# Single-residue replacements in a nanobody against a Bacillales helicase domain protein

The target was a DNA/RNA helicase domain-containing protein from Bacillales.

Target sequence: MEETGNFNGWDKQAFEFKVLDTPQEVYVKVKEKNDEGYNARMLAGYAWDWTSQKQGNGNGEINDVKIPEHHFSMPWNARSLSTTWAIKADGINQIGCVHTSQGLEFDYVGIIIGNDLTYDNASGYLYADYSEYKDKMGKRGLKNDNEQLTELVKNVYKTLLSRGMKGCYVYCRDKKLEAYLKERLALVSGS

Starting nanobody (the binder), numbered sequentially: EVQLQESGGGLVQAGGSLRLSCAASGRTGRIWSEGWFRQAPGKEREFVAEINTYLGTTYYADSVKGRFTISRDNAKNTVYLQMNSLKPEDTAVYYCAALDYGRRTFDYWGQGTQVTVSS

The two are predicted to dock like this:
Amino acid sequence: MEETGNFNGWDKQAFEFKVLDTPQEVYVKVKEKNDEGYNARMLAGYAWDWTSQKQGNGNGEINDVKIPEHHFSMPWNARSLSTTWAIKADGINQIGCVHTSQGLEFDYVGIIIGNDLTYDNASGYLYADYSEYKDKMGKRGLKNDNEQLTELVKNVYKTLLSRGMKGCYVYCRDKKLEAYLKERLALVSGS
Amino acid sequence: EVQLQESGGGLVQAGGSLRLSCAASGRTGRIWSEGWFRQAPGKEREFVAEINTYLGTTYYADSVKGRFTISRDNAKNTVYLQMNSLKPEDTAVYYCAALDYGRRTFDYWGQGTQVTVSS
């Protein structure tokens, strides 16, 4: 069957995926999209404790997600309703996790990958770091099972990456992982 | 580029107050944070205070906590350092500095303003 020849019948809006060199650049990209009227938020995996929830009301006053080598620090979002964080103007300045972003979709997401996930150049595999993964309940029983821990951590980031319908901006704290992702992106883009 | 200009330095007696200003011009939209550093004669330049341009979060050296307050007027692209309960040990040249969001270190510096605290 022939198409009618005039149909440009698929969405030409390209998915934007970028690996950026600083966490600030990820924030600035997400904020630009948010200011343009897109639904855009910052996300991170469980590479940082949620100290603000343990020490207070969790209103975003404690900057739990910290990358000191870049002068970057942001609070986790409040334990309030996740839809409140997703639509409030101030929500751009709070970081969500896989739990608090469950069931949500965004136009763009900025994702901060901590030292819980790295790339091992020698083996060619991704590798999770038990001591850097801060979800104590989620890692229970996995101290001596790095294969299962690695799959858990990979699935967290796969879930976070799936939240961006139009694009994702990623910062990797581990430089080996950063290089790996940039190489994979170059192969996919046909560069 | 970003240009930084300090003002408000001077001579003050111990226990007094001064307010420093740092006006930023040029490509100020790239500034992630701004800070104050100081250098006393014969000493290394040291951190005093920092404010994040986007989040408003502030940080202070232990030696100035409770006495100094950093703030920002976004409309004027100006950062202030309110210095109260000044001590002779606060005598130094005070520098304003800015961090570009694509960089890891403070790359933009003002010329400095002298603060002298007499006993």
């Amino acid at each position: 069957m022939e198409e009618t020849g005039n149909f440009n019948g698929w969405d030409k809006q390209a998915f934007e995926f970028k690996v950026l060199d600083t966490p600030q650049e990820v924030y600035v990209k997400v904020k630009e999209k948010n200011d343009e009227g897109y639904n855009a938020r910052m996300l991170a995996g469980y590479a940082w404790d949620w100290t603000s929830q343990k020490q207070g009301n969790g209103n975003g006053e404690i900057n739990d997600v910290k990358i000191p080598e870049h002068h970057f620090s942001m609070p986790w979002n409040a334990r309030s309703l996740s839809t409140t964080w997703a639509i409030k103007a101030d929500g751009i300045n709070q970081i969500g996790c896989v739990h608090t972003s469950q069931g949500l979709e965004f136009d763009y997401v900025g994702i901060i990958i901590g030292n819980d996930l790295t790339y091992d150049n020698a083996s060619g595999y991704l590798y999770a770091d038990y001591s850097e993964y801060k979800d104590k309940m989620g890692k229970r029983g996995l101290k001596n099972d790095n294969e299962q821990l690695t799959e858990l951590v990979k699935n967290v980031y796969k879930t976070l990456l799936s939240r961006g319908m139009k694009g994702c901006y990623v910062y990797c704290r581990d430089k080996k992982l950063e290089a790996y992702l940039k190489e994979r992106l170059a192969l996919v883009s046909g560069s | 580029e970003v240009q930084l200009q300090e003002s408000g330095g001077g001579l003050v007696q111990a226990g007094g107050s001064l307010r420093l200003s740092c006006a930023a011009s040029g490509r100020t939209g790239r500034i992630w944070s701004e800070g104050w550093f100081r250098q006393a004669p014969g000493k290394e330049r040291e951190f005093v205070a920092e404010i994040n341009t986007y989040l408003g979060t502030t940080y202070y050296a232990d030696s100035v906590k409770g006495r100094f307050t950093i703030s920002r007027d976004n409309a004027k692209n100006t950062v202030y350092l309110q210095m109260n309960s000044l001590k002779p040990e606060d005598t130094a040249v005070y520098y304003c500095a800015a961090l570009d969001y694509g960089r890891r270190t403070f790359d933009y510096w003002g010329q400095g303003t002298q603060v002298t605290v007499s006993s």

All structures and binding effects reported here were predicted by computation, and none was measured in a laboratory.

## 1. Y101R

With Y101R in CDR3, predicted binding came out weaker than for the starting design, which remained the reference. Binder Tyr101 had rested against the target's helical residues Gln24, Glu25 and Val28, with a backbone hydrogen bond to target Thr22. The arginine candidate could not be placed reliably, so loss of the ring's packing was only a plausible explanation.

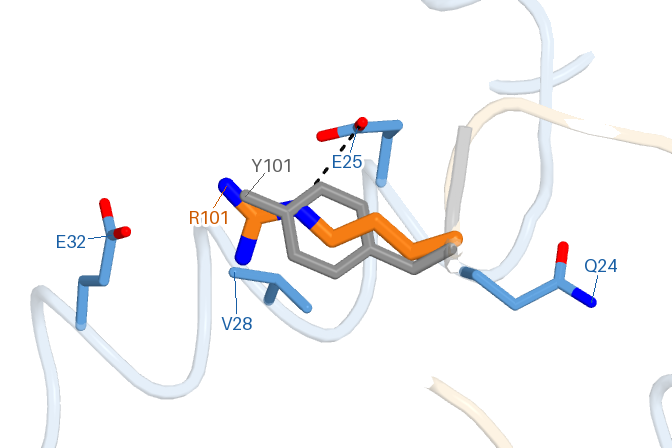
Y101R, with the old side chain in gray, the new one in orange, and target Gln24, Glu25, Val28 and Glu32 in blue. Throughout, dashed lines are the polar contacts of just the one model drawn; a bond that most other predictions lack is treated as absent in the text.

## 2. R104S

According to the structural model, R104S in CDR3 increased binding to the target. Binder Arg104 had leaned against His70 in a target loop, whereas serine hydrogen-bonded to it. Binder Tyr59 also gained a hydrogen bond to target Asn63, although binder Trp32 lost one to the backbone of target His71. A short hydroxyl side chain apparently suited this loop better than a long, charged one. The candidate became the reference.

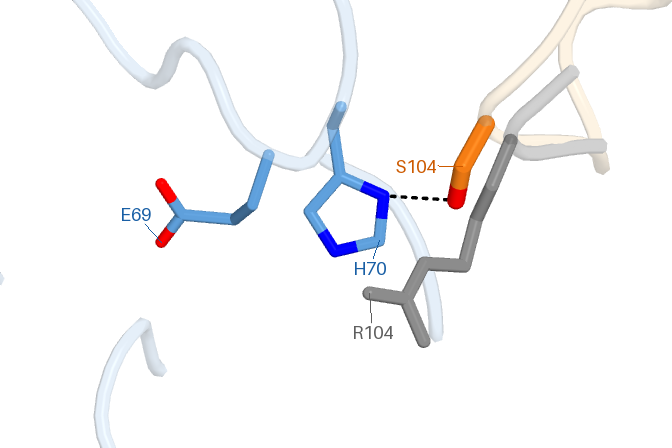
R104S beside target Glu69 and His70.

## 3. S33W

For the S33W candidate, altered in CDR1, the predicted strength of binding shrank sharply. Binder Ser33 had made no consistent target contact, and the tryptophan candidate yielded no dependable bound structure. The bulky indole may have needed more room than was available near target His71. Serine was retained.

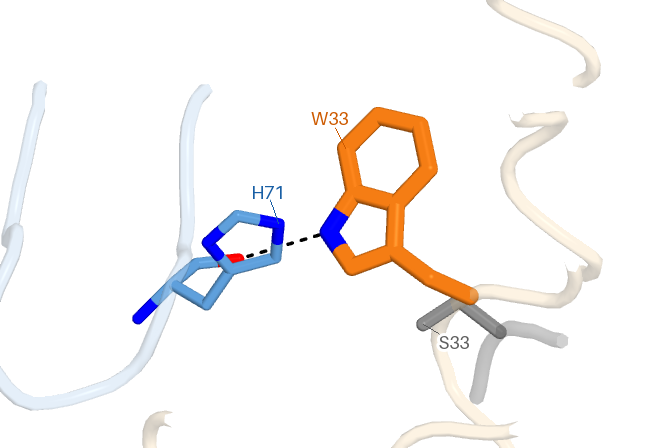
S33W near target His71.

## 4. S104N

Against the target, the S104N candidate was predicted to perform worse than the reference. Serine's hydrogen bond to target His70 gave way to glancing contacts with target Glu69, His70 and His71. Binder Trp32 recovered its bond to target His71, while binder Tyr59 lost its bond to target Asn63. The longer amide was probably unable to reproduce the hydroxyl's geometry, and Ser104 stayed.

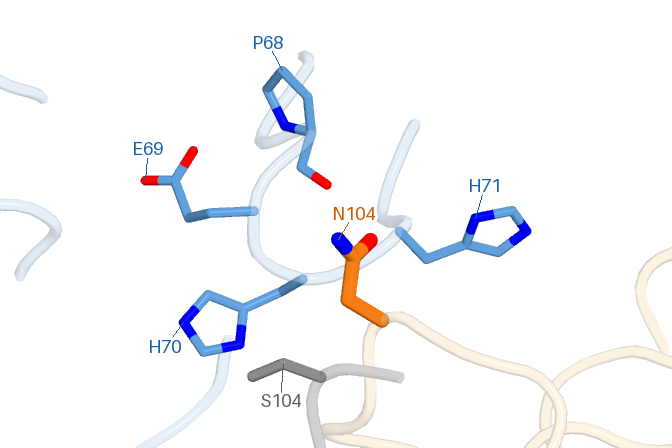
S104N alongside target Pro68, Glu69, His70 and His71.

## 5. Y101E

The net result of Y101E was poorer predicted binding. Glutamate preserved the backbone hydrogen bond to target Thr22 and the packing against target Gln24 and Val28, but lost contact with target Glu25. Repulsion between the two acidic side chains may have added to the cost of removing the aromatic ring. The reference was unchanged.

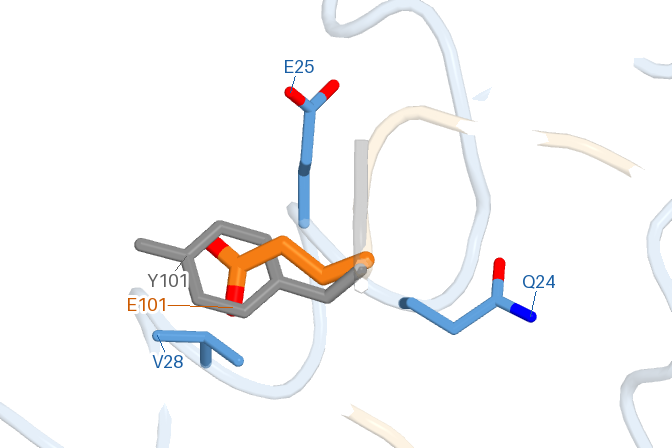
Y101E with target Gln24, Glu25 and Val28.

## 6. S104H

When S104H was compared with the reference, a large advantage in computed binding went to the reference. Binder Ser104 had hydrogen-bonded to target His70, but the histidine candidate's position was too uncertain for contacts to be assigned. Together with the arginine and asparagine results, this suggested a preference for a small polar side chain, and serine was kept.

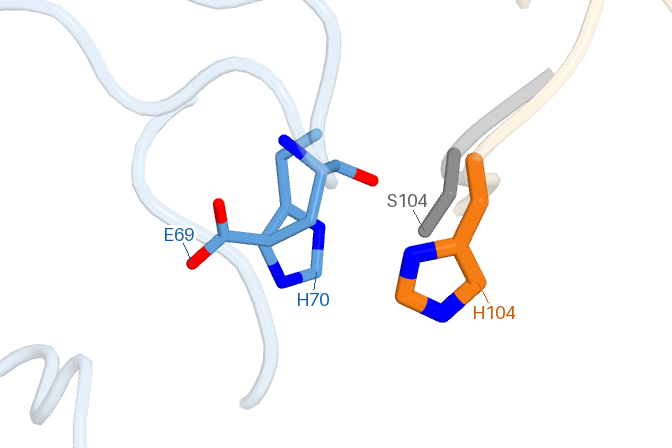
S104H next to target Glu69 and His70.

## 7. Y101K

With Y101K, modelled binding came out weaker than for the reference. Lysine kept the backbone bond to target Thr22 and still lay against target Val28, but no longer packed against target Gln24 or Glu25. Since side chains of either charge had fallen short, the broad tyrosine ring seemed more useful on this helix than possible charge pairing. Binder Tyr101 remained.

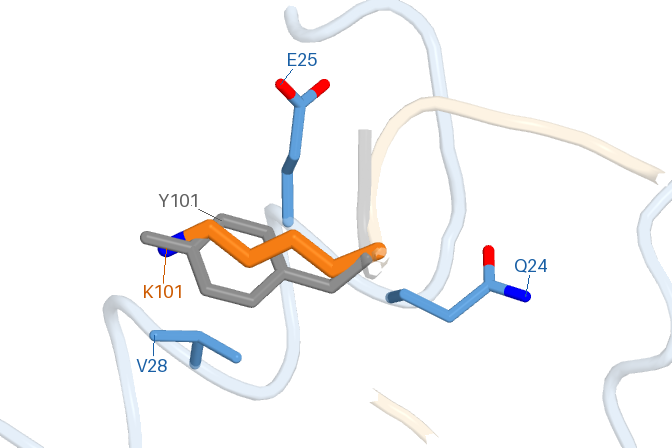
Y101K facing target Gln24, Glu25 and Val28.

## 8. L55K

According to the structural model, L55K in CDR2 decreased binding. Binder Leu55 had contacted target Tyr27 and Asn93, whereas lysine held only Asn93. Binder Tyr54 traded target Val28 for Asn93, and binder Tyr59 and Ser104 lost their hydrogen bonds to target Asn63 and His70, respectively, although binder Trp32 regained its bond to target His71. A flexible, charged chain was probably a poor substitute for leucine's nonpolar surface, and it was not adopted.

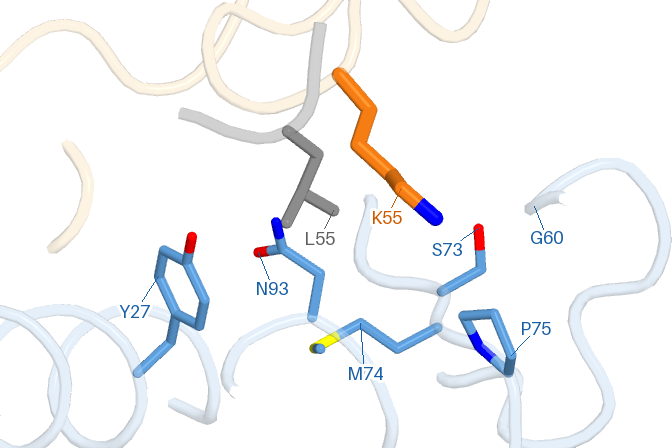
L55K among target Tyr27, Gly60, Ser73, Met74, Pro75 and Asn93.

## 9. S33H

For the S33H candidate, computed binding strength fell steeply. Binder Ser33 had no persistent target contact to lose, and no trustworthy arrangement of the complex emerged with histidine, so contacts did not explain the result. As with tryptophan, a rigid ring may have crowded this part of CDR1. The reference stood.

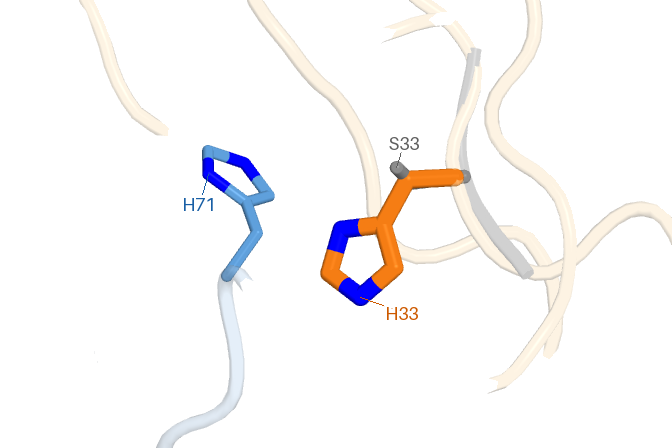
S33H near target His71, with the candidate laid onto the earlier design's pose.

## 10. L55H

The L55H candidate was predicted to perform worse against the target than the reference. Leucine had sat against target Tyr27 and Asn93, but the way the histidine candidate met the target could not be established. A flat, polar imidazole may have matched this site less well than an aliphatic side chain. Binder Leu55 was retained.

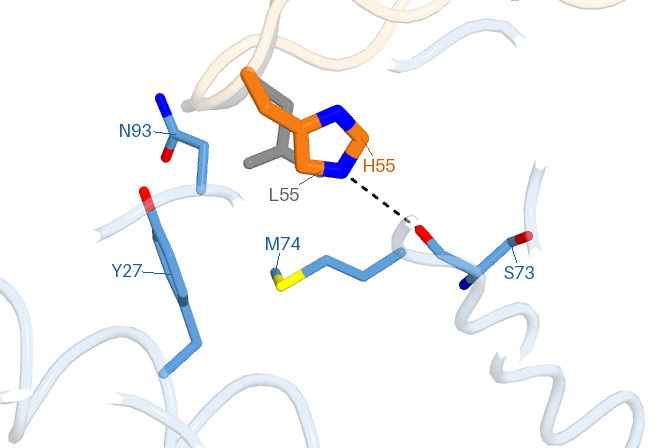
L55H with target Tyr27, Ser73, Met74 and Asn93.

## 11. T57Y

The net result of T57Y in CDR2 was improved predicted binding. Binder Thr57 had lacked any stable target contact. Tyrosine reached a target strand, hydrogen-bonding to the backbone of His71 and Ser73 and packing against Ser73. Binder Trp32 also regained its bond to the target His71 backbone, while binder Tyr59 lost its bond to target Asn63. The long, rigid side chain probably carried a hydroxyl to groups beyond threonine's reach. This candidate, containing R104S and T57Y, became the reference.

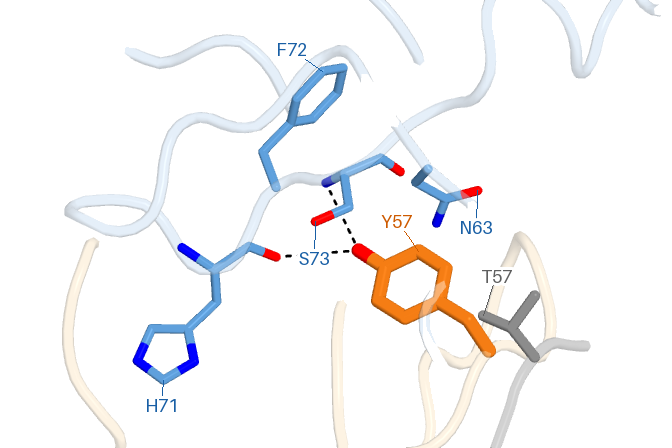
T57Y beside target Asn63, His71, Phe72 and Ser73.

## 12. D100G

Between D100G in CDR3 and the reference, the predicted binding advantage lay with the reference. Binder Asp100 had only grazed target Gln24, and glycine made no lasting contact. However, binder Tyr101 lost its backbone bond to target Thr22, and binder Tyr57 exchanged its hold on target Ser73 for packing against target Pro75. Binder Tyr59 regained its bond to target Asn63. Glycine's flexibility may have loosened the loop that positioned Tyr101, and aspartate was kept.

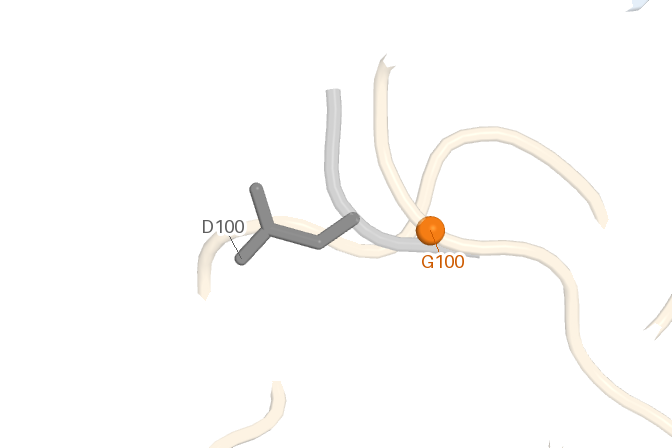
D100G, with no target residue close enough to be drawn.

## 13. L55V

With L55V, predicted binding came out far weaker than for the reference. In that design, binder Leu55 spanned target Tyr27, Met74 and Asn93, which lay in a helix, a strand and a loop. Valine retained only Asn93, although binder Tyr57 picked up a contact with target Asn63. The shorter side chain apparently could not reach the nonpolar partners, and the replacement was dropped.

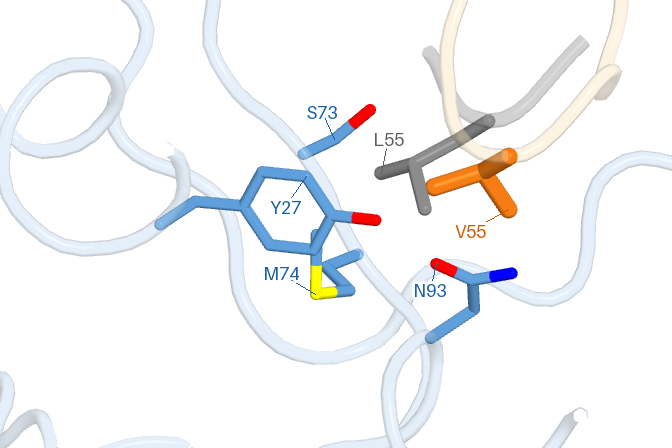
L55V near target Tyr27, Ser73, Met74 and Asn93.

## 14. L55I

According to the structural model, L55I greatly decreased binding. Isoleucine touched the same target residues as leucine: Tyr27, Met74 and Asn93. The losses appeared elsewhere, as binder Trp32 gave up its bond to the target His71 backbone and binder Tyr57 lost both its bond and its packing with target Ser73. Isoleucine and valine both branch at the beta carbon, so bulk close to the backbone may have been poorly tolerated here. Leucine stayed.

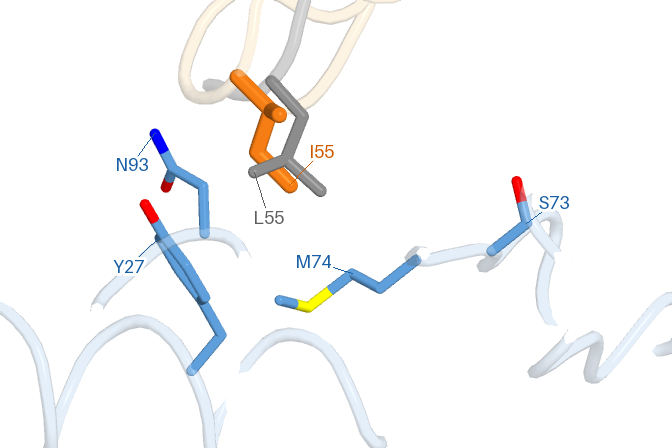
L55I among target Tyr27, Ser73, Met74 and Asn93.

## 15. G102A

For the G102A candidate, altered in CDR3, the computed strength of binding grew. Binder Gly102 had merely brushed target Thr22 and Glu25, whereas alanine packed against Glu25 on the target helix. The added methyl group probably filled a small gap and may also have stiffened the loop. G102A joined R104S and T57Y in the new reference.

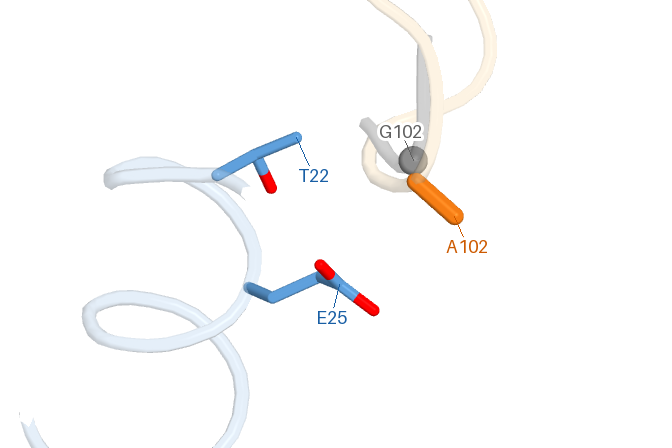
G102A next to target Thr22 and Glu25.

## 16. Y59W

Against the target, the candidate with Y59W in CDR2 was predicted to perform on par with the reference. Binder Tyr59 had hydrogen-bonded to target Ser73 in the reference, and tryptophan instead lay against target His71. Target Gln24 gained a hydrogen bond from binder Ser104 but lost one from the backbone of binder Arg103, and binder Leu55 lost contact with target Tyr27. These exchanges seemed roughly to cancel, and tyrosine was retained.

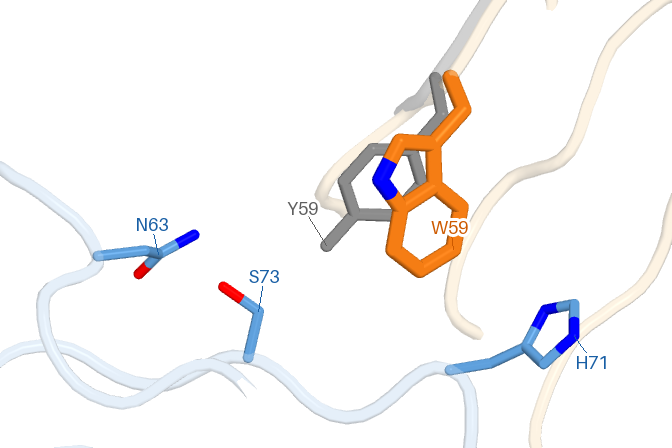
Y59W with target Asn63, His71 and Ser73.

## 17. S33N

When S33N was compared with the reference, the predicted binding advantage went to the candidate. Binder Ser33 had made only marginal contact with target His71, whereas asparagine hydrogen-bonded to its backbone. Binder Tyr57 and Tyr59 gained packing against target Phe72 and His71, respectively, while binder Tyr54 lost contact with target Val28. Binder Ser104 replaced the binder Arg103 backbone as a hydrogen-bond partner of target Gln24. The compact amide apparently reached the strand without the crowding suspected for rings, although those had been tested in an earlier reference. S33N was carried forward.

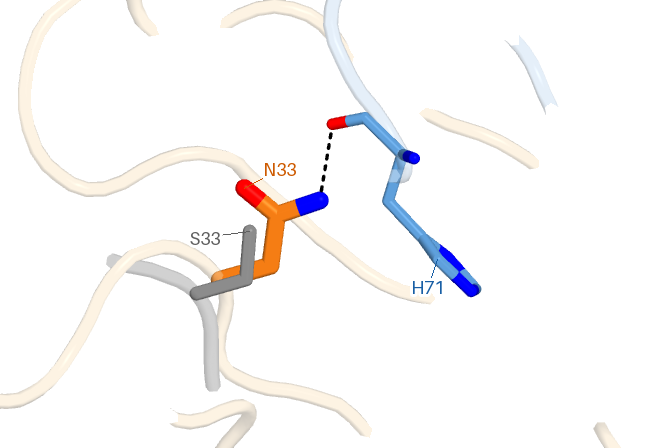
S33N beside target His71.

## Final design and target preferences

The best design combined S33N, T57Y, G102A and R104S. Its predicted binding was far better than that of the starting nanobody, and its interface was modelled with confidence.

Final sequence: EVQLQESGGGLVQAGGSLRLSCAASGRTGRIWNEGWFRQAPGKEREFVAEINTYLGYTYYADSVKGRFTISRDNAKNTVYLQMNSLKPEDTAVYYCAALDYARSTFDYWGQGTQVTVSS

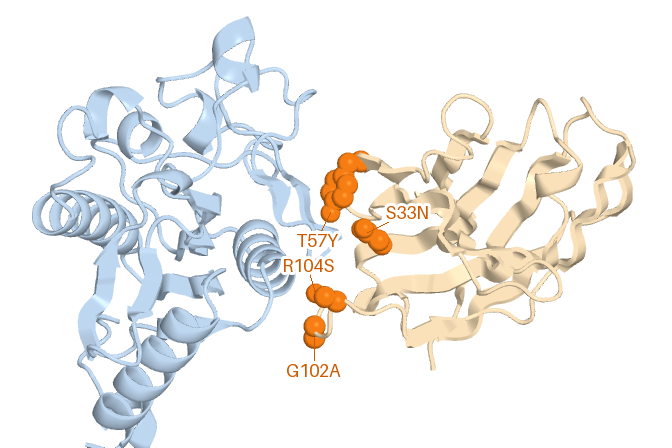
The final complex, with the target in pale blue, the binder in pale orange and the side chains that differ from the start as orange spheres.

The predictions favored a binder that engaged both the target strand from His71 to Met74 and the target helix spanning Gln24 to Lys31. Target His71 was central: binder Trp32, Asn33 and Tyr57 hydrogen-bonded to its backbone, binder Glu50 also bonded to the residue, and binder Tyr59, Leu99 and Phe106 packed around it. Along this strand, the preferred binder side chains could reach the target backbone, namely a compact amide at position 33 and tyrosine at 57. Position 59 accepted tyrosine or tryptophan about equally.

The helix was covered by binder Trp32, Tyr54, Tyr101 and Ala102, with an aromatic ring favored at 101 and a methyl group at 102. Binder position 55 did best with leucine, near target Met74 and Asn93, and position 104 with a small hydroxyl directed at target His70. Binder Trp32, Glu50, Tyr54, Leu99 and Phe106 were never varied, so their importance rested on modelled contacts alone.

In the binder, the predictions favored avoiding rings at 33, charged residues at 101, glycine at 100, side chains larger than serine at 104, and polar, charged or especially beta-branched replacements at 55.